# Antibody variants against a PapB/FocB family regulator

The target was a PapB/FocB family fimbrial expression transcriptional regulator from *Escherichia*.

Target sequence: MSENHFEILLSLTPINSQKVRLALKNYFVDGCTRKKTCERNNVSQGYFSISMRKVMQTNRFVASIAEFYIPNRF

Starting antibody Fv, numbered sequentially along each chain: VH: QVQLVQSGAEVKKPGASVKVSCKAFGYTFTKYAMHWVRQAPGQGLEWVGWINTSSGETRYAQKFQGRVTMTRDTSISTAYMELSRLRSDDTAVYYCARIKRPVDDVKESWGQGTMVTVSS VL: DIQMTQSPSSVSASVGDRVTIACQASQYVLEDVNWYQQRPGKAPQLLIYAADRLQSGVPSRFSGSGSGTDFTLTINSLQPEDFATYYCQQLYDDPPTFGGGTKLEIK

This is the structural model for those sequences.
């Protein structure tokens, strides 16, 4: 996922913790593994998993409504 | 369509080096990491390492540390794996792959493989 | 490194059979497991990601389950094109290790 795509998705979530936001960037953008991401940023696996799912769900919602804004989807 | 095209087969002697290329088609090369995986004849899959194609950051399996170098050229959408001080047990097919993670909205893609034979 | 242990190493079955392949991680890997099919002379192809999610274009007779350390791949109503070797892979920690493989032979 590109950094710009990720930052837009993140801005649509209620996630405000800076260490969680950095951990999500390390995972989604930088390609780090889940264990290394959580260790590096001192975020619990459980809390990271919840936050990760919020970003994934937000991405799915945006994708599902894209047809209402793009007249000719390829 | 997404396609990964690898360089051709190589025959090397022990102590030599090999450099395998992997050219990406059909997607934005810098958006996804490139993995390298090898398979010795009749054996299972073994992860060698990966490269962040945007930053150039790499991670290698411990057994290859000091012998493998992964690079990329973003201007031609190409990843490279160089393995030095070759031994006979490095004989394998070497694959590049865009491996799918839970958060990726893309299909996984593998190169066709590059046979590297190391014989005295 | 996280060891992924597959069982059985090989299985022989008939067309129409239900086959189950197991994969056990040496430590907790959440649901960060992919399953691959590899036909002779071909690169691996993804079947299942995130333990139980079917990759687009993969027939629905393939399914995955599990979390933590114990994972399974199930093939319902085995087809002739399903004879291949199957691998699990964990993506939870570095290095993202593969299982040893399960060779499925059709009688």
């Amino acid at each position: 996922m590109s950094e710009n795509h990720f930052e837009i998705l993140l801005s649509l979530t209620p996630i405000n913790s800076q260490k969680v936001r950095l951990a999500l960037k390390n995972y989604f953008v930088d390609g780090c593994t889940r264990k290394k991401t959580c260790e590096r940023n001192n975020v619990s696996q459980g809390y990271f998993s919840i936050s990760m799912r919020k970003v994934m769900q937000t991405n799915r919602f945006v994708a599902s409504i894209a047809e209402f804004y793009i007249p000719n989807r390829f | 369509q997404v396609q990964l095209v690898q360089s051709g087969a190589e025959v090397k002697k022990p102590g030599a080096s090999v450099k395998v290329s992997c050219k990406a088609f059909g997607y934005t090369f810098t958006k996804y990491a490139m993995h390298w995986v090898r398979q010795a004849p009749g054996q299972g899959l073994e992860w060698v390492g990966w490269i962040n194609t945007s930053s150039g950051e790499t991670r290698y399996a411990q057994k290859f540390q000091g012998r493998v170098t992964m690079t990329r050229d973003t201007s031609i959408s190409t990843a490279y794996m160089e393995l030095s001080r070759l031994r006979s047990d490095d004989t394998a097919v070497y694959y590049c792959a865009r491996i799918k993670r839970p958060v990726d909205d893309v299909k996984e893609s593998w190169g066709q493989g590059t046979m590297v034979t190391v014989s005295s | 490194d996280i060891q992924m242990t597959q069982s059985p190493s090989s299985v022989s079955a008939s067309v129409g059979d239900r086959v189950t392949i197991a994969c056990q991680a040496s430590q907790y890997v959440l649901e960060d497991v992919n399953w691959y099919q590899q036909r002779p002379g071909k690169a691996p192809q993804l079947l299942i990601y995130a333990a139980d999610r079917l990759q687009s274009g993969v027939p629905s007779r393939f399914s995955g389950s599990g979390s933590g350390t114990d994972f399974t791949l199930t093939i319902n109503s085995l087809q002739p094109e399903d004879f291949a070797t199957y691998y699990c892979q964990q993506l939870y920690d570095d290095p993202p290790t593969f299982g040893g493989g399960t060779k499925l032979e059709i009688k």

All structures and binding effects were computed, not measured, and reflect a structure prediction model's assessment of the interface.

## 1. VL D93Y

VL D93, in CDR-L3, lay against target K35 and formed a salt bridge with it. With tyrosine in its place, the candidate was far less likely to bind, by the model, and the starting design was retained.

The antibody could no longer be placed reliably on the target. Losing the charge pair probably mattered, although the bulky ring may also have fitted poorly.

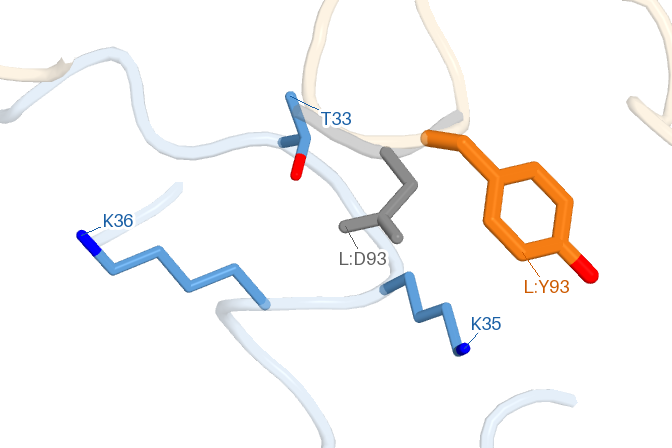
VL D93Y near target T33, K35 and K36, with the old side chain gray, the new one orange and target residues blue. Each close-up shows one of several predicted models, with close polar atoms joined by dashes; the text goes by what most predictions agree on, which may be fewer bonds.

## 2. VH V103F

Phenylalanine replaced VH V103, a CDR-H3 residue resting against target Y27, F28, M52 and M56. Predicted affinity was higher, and this became the best design so far.

The ring lay against target M52 and R53. Elsewhere, VH K31 gained contact with target M1 and VH W50 with target G31, while VL Y92 lost a backbone hydrogen bond to target R34. The larger side chain may have covered this mostly hydrophobic, helical surface better.

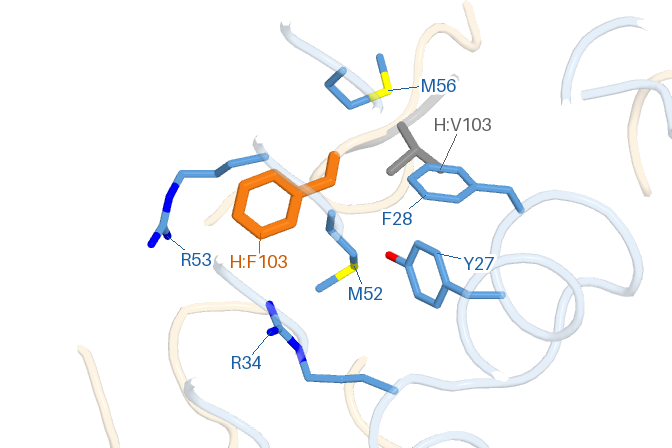
VH V103F with target Y27, F28, R34, M52, R53 and M56.

## 3. VH R101E

VH R101, in CDR-H3, touched target Y27 and hydrogen-bonded to the backbone of target Y27 and C32. Reversing its charge with glutamate was predicted to be strongly deleterious, and the change was dropped.

No dependable binding arrangement emerged. Glutamate cannot donate hydrogen bonds as arginine does, but the likelier problem was placing a negative charge near backbone carbonyls and the acidic target D30.

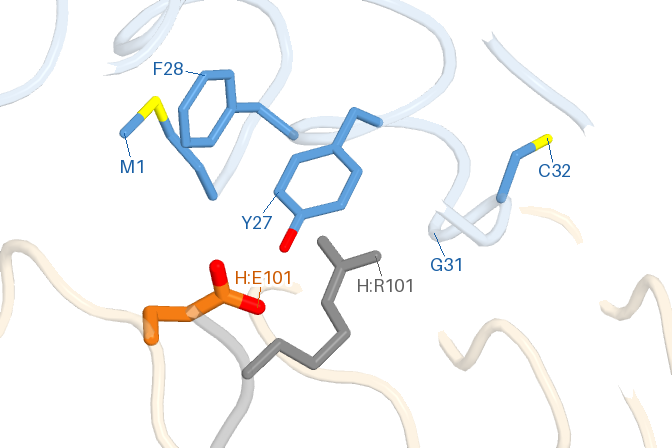
VH R101E, laid onto the earlier design's pose, with target M1, Y27, F28, G31 and C32.

## 4. VL P96L

VL P96, in CDR-L3, had no consistent contact with the target. When it became leucine, computed binding went up, and the change was carried forward.

Leucine only grazed target T33, but nearby VL D93 gained a salt bridge to target K36. The benefit may therefore have been indirect, with the removal of proline letting the loop present its acidic residues better.

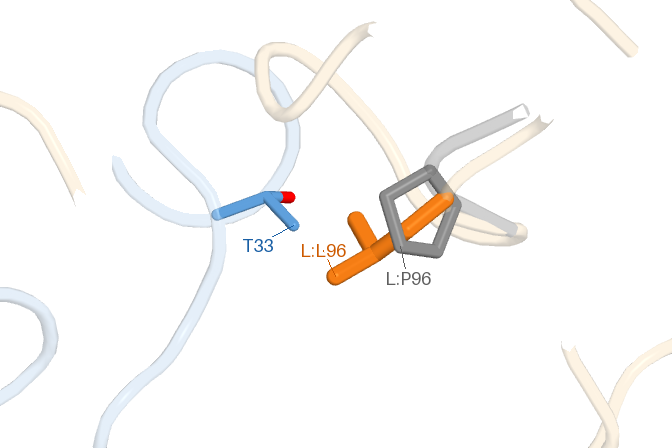
VL P96L beside target T33.

## 5. VH P102Y

Tyrosine was substituted for VH P102, whose backbone hydrogen-bonded to target Y27. The change was predicted to destabilize the complex, so proline stayed.

Tyrosine found no lasting contact. VH F103 also lost touch with target R53, and the salt bridge from VL D32 to target R34 disappeared. Here the rigidity of proline probably helped hold CDR-H3 in a useful shape.

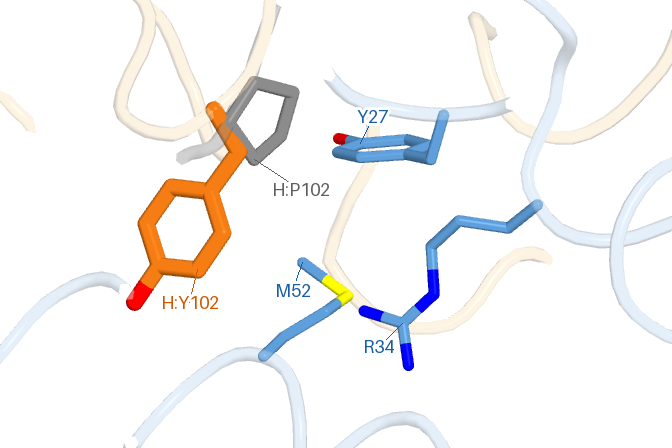
VH P102Y with target Y27, R34 and M52.

## 6. VL Y92W

VL Y92, in CDR-L3, nestled against target R34, K35 and Q45, hydrogen-bonding to Q45 and, backbone to backbone, to K35. Tryptophan here was predicted to be neutral and was not adopted.

It kept the same packing partners and the bond to target K35, lost the bond to target Q45 and added a backbone hydrogen bond to target T33. Either aromatic ring apparently suited these long side chains.

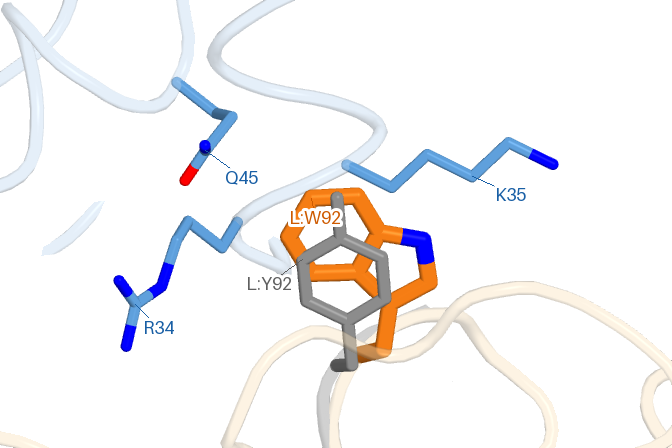
VL Y92W with target R34, K35 and Q45.

## 7. VH K31S and VH N52S

Serine replaced both VH K31, which touched target M1 from CDR-H1, and VH N52, which hydrogen-bonded to the backbone of target D30 from CDR-H2. By the model, this candidate was more likely to bind, and both changes joined the best design so far.

VH S31 lay against target M1 and hydrogen-bonded to the backbone of target M1 and S2. VH S52 kept the bond to target D30 and settled against that residue, while VH W50 reached target C32. Smaller side chains may have allowed a closer approach, but neither change could be credited alone.

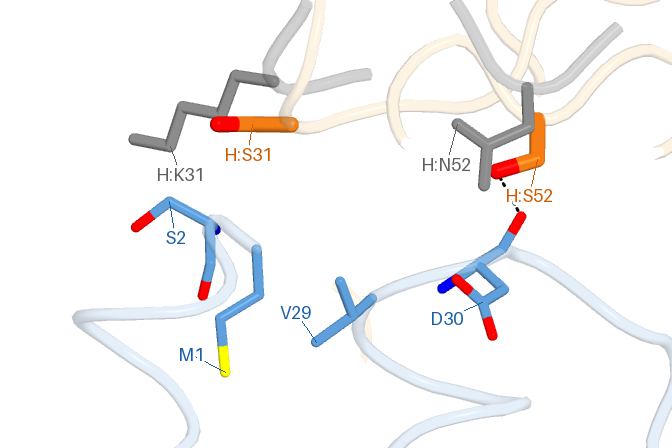
VH K31S and VH N52S with target M1, S2, V29 and D30.

## 8. VH R59G

VH R59, in CDR-H2, held its positive charge close to that of target R40. Computed binding stayed about level with glycine, and arginine was kept.

Glycine made no persistent contact. VL D93 lost its salt bridge to target K36, and VL D94 lost contact with target T33 and K36. These losses may have offset any relief from repulsion.

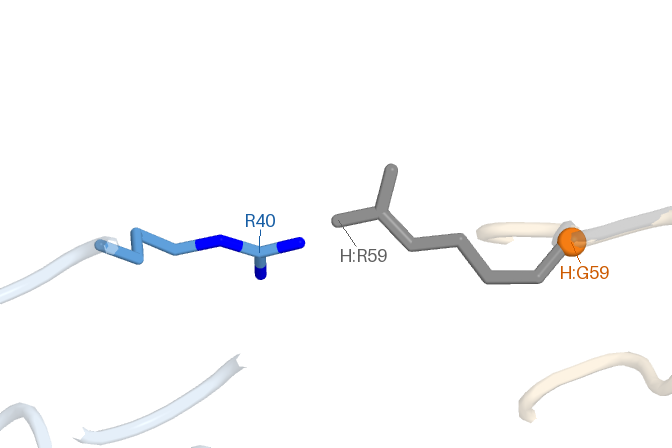
VH R59G near target R40.

## 9. VL D32S

VL D32, in CDR-L1, formed a salt bridge with target R34. Predicted affinity was much lower with serine, and the candidate was set aside.

Serine merely brushed target M56, and the antibody shifted. VH W50, E57 and R59 gained contacts with target T33, K36 and E39, respectively, while VH S31 let go of target M1 and S2. The aspartate's charge pair probably helped orient the whole Fv.

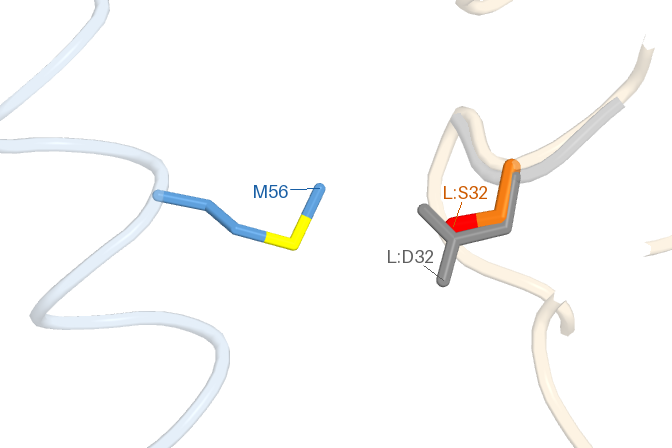
VL D32S and target M56, with the old binder laid onto the new pose.

## 10. VH S55R

Arginine replaced VH S55, a CDR-H2 residue in marginal contact with target D30. Predicted affinity was essentially unchanged, so serine remained.

The arginine lay along target D30 and formed a salt bridge with it. The cost of ordering and desolvating a long side chain may have cancelled that attraction.

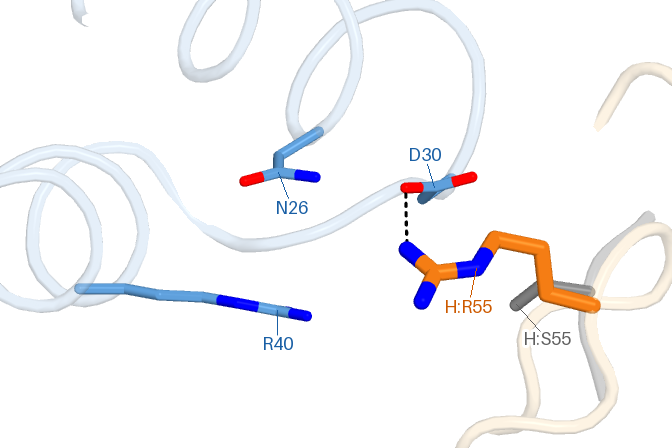
VH S55R with target N26, D30 and R40.

## 11. VH R101H

In the best design so far, VH R101 hydrogen-bonded to the backbone of target Y27, G31 and C32 and rested against Y27 and G31. A change to histidine was predicted to be neutral and was not carried forward.

Histidine only skimmed target Y27 and G31. VH Y32 reached target M1, and VH S52 and S54 bonded to the target D30 side chain, with S52 releasing its backbone. Contacts of VH F103 with target F28 and VL Q27 with target K35 were lost. Small adjustments apparently made up for the arginine's bonds.

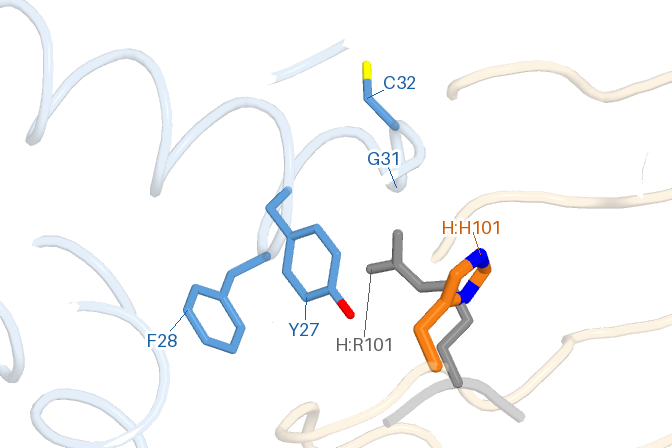
VH R101H with target Y27, F28, G31 and C32.

## 12. VH S31A

VH S31 touched target M1 and hydrogen-bonded to the backbone of target M1 and S2. With alanine, the candidate was about as likely to bind, by the model, and serine was retained.

Alanine preserved the interactions with target M1 and touched target S2 without bonding to it, while VH S54 gained a hydrogen bond to target D30. The serine hydroxyl thus seemed dispensable.

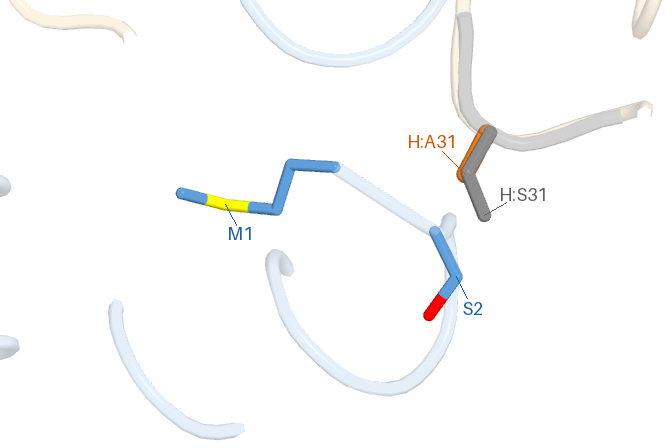
VH S31A beside target M1 and S2.

## 13. VH R101G

Glycine removed the VH R101 side chain, which had engaged target Y27, G31 and C32. Computed binding hardly moved, and the best design so far stood.

Only a faint contact with target Y27 remained. VH F103 lost target F28 and M56, but VH D104 reached target F28 and VH Y32 reached target M1. VH S52 switched from the backbone of target D30 to its side chain. Since histidine and glycine were both tolerated, the glutamate penalty probably came from its negative charge.

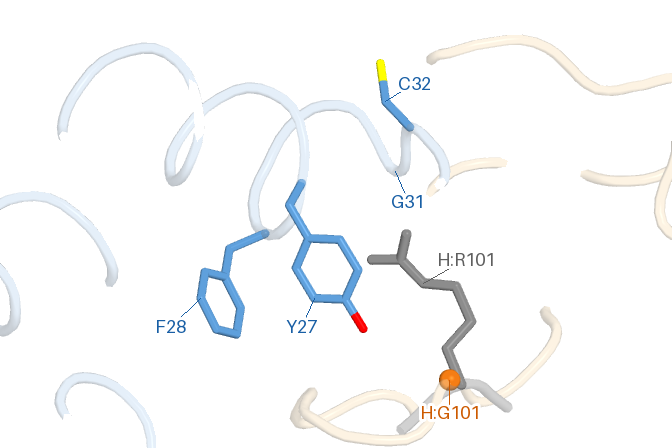
VH R101G with target Y27, F28, G31 and C32.

## 14. VL L30T and VL D94Q

Threonine replaced VL L30, which leaned on target R34 and Q45 from CDR-L1. Glutamine replaced VL D94, which hydrogen-bonded to target T33 and touched target K36 from CDR-L3. Together they were predicted to be deleterious, and neither was kept.

VL T30 contacted only target R34, and VL Q94 lay against target T33 without the hydrogen bond. Reduced hydrophobic contact, lost negative charge near target K36, or both could have been responsible.

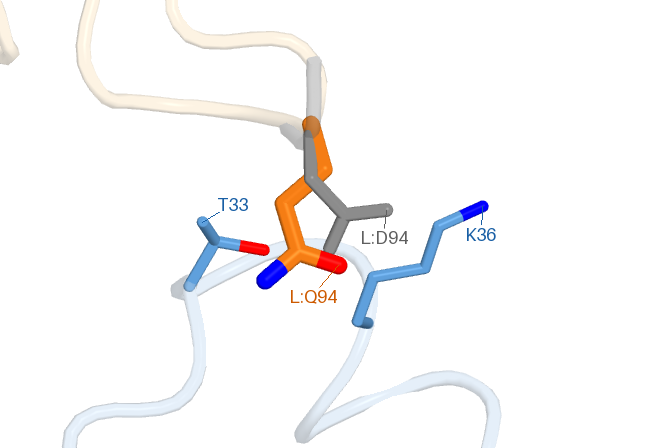
VL D94Q with target T33 and K36.

## 15. VH S54N

VH S54, in CDR-H2, made glancing contact with target V29 and D30. Asparagine was predicted neither to stabilize nor to destabilize the complex appreciably, and it was not adopted.

It rested against target V29 and hydrogen-bonded to target D30, to which VH S52 also gained a bond. The added contacts did not explain the flat result, though such bonds may simply replace bonds to water.

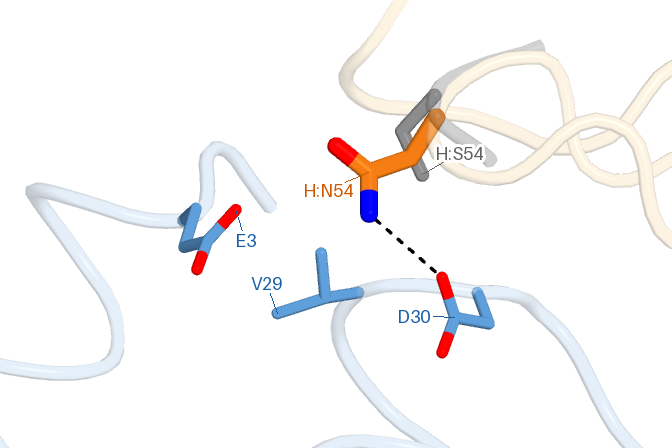
VH S54N with target E3, V29 and D30.

## The final design and what the predictions favored

Candidate 7 was the best overall, carrying VH K31S, N52S and V103F with VL P96L. Its predicted affinity was much higher than that of the starting design, and its interface was modelled with confidence.

Final sequence: VH: QVQLVQSGAEVKKPGASVKVSCKAFGYTFTSYAMHWVRQAPGQGLEWVGWISTSSGETRYAQKFQGRVTMTRDTSISTAYMELSRLRSDDTAVYYCARIKRPFDDVKESWGQGTMVTVSS VL: DIQMTQSPSSVSASVGDRVTIACQASQYVLEDVNWYQQRPGKAPQLLIYAADRLQSGVPSRFSGSGSGTDFTLTINSLQPEDFATYYCQQLYDDPLTFGGGTKLEIK

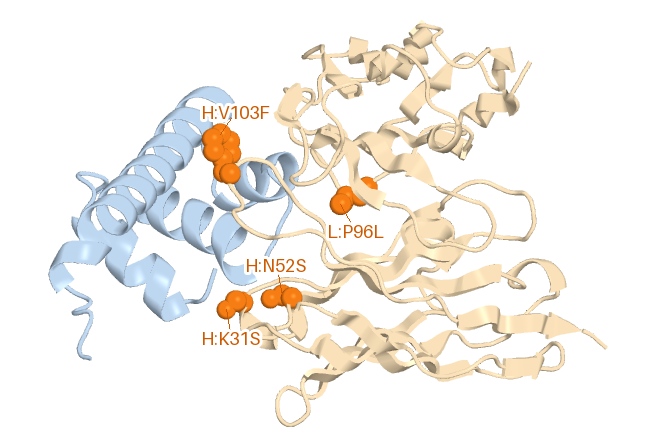
The whole final complex, with the target pale blue, the binder pale orange and side chains that differ from the start as orange spheres.

The predictions favored acidic VL loops facing the target's basic R34, K35 and K36. VL E31 and D32 paired with R34, and VL D93 with the lysines. An aromatic residue at VL 92, tyrosine or tryptophan, suited the same stretch, and VL L30 and D94 were better left than replaced together. Leucine was preferred to proline at VL 96.

In VH, the predictions favored phenylalanine at 103 against target F28, M52, R53 and M56, with proline beside it at 102. Small residues at VH 31 and 52, favored as a pair, suited the target's N-terminus and D30, while VH W50 covered target D30 to C32.

The changes to avoid most were giving up the aspartate at VL 32 or 93 and placing an acid at VH 101, which otherwise accepted arginine, histidine or glycine. Extra polar contacts with target D30 from VH 54 or 55 brought no predicted gain.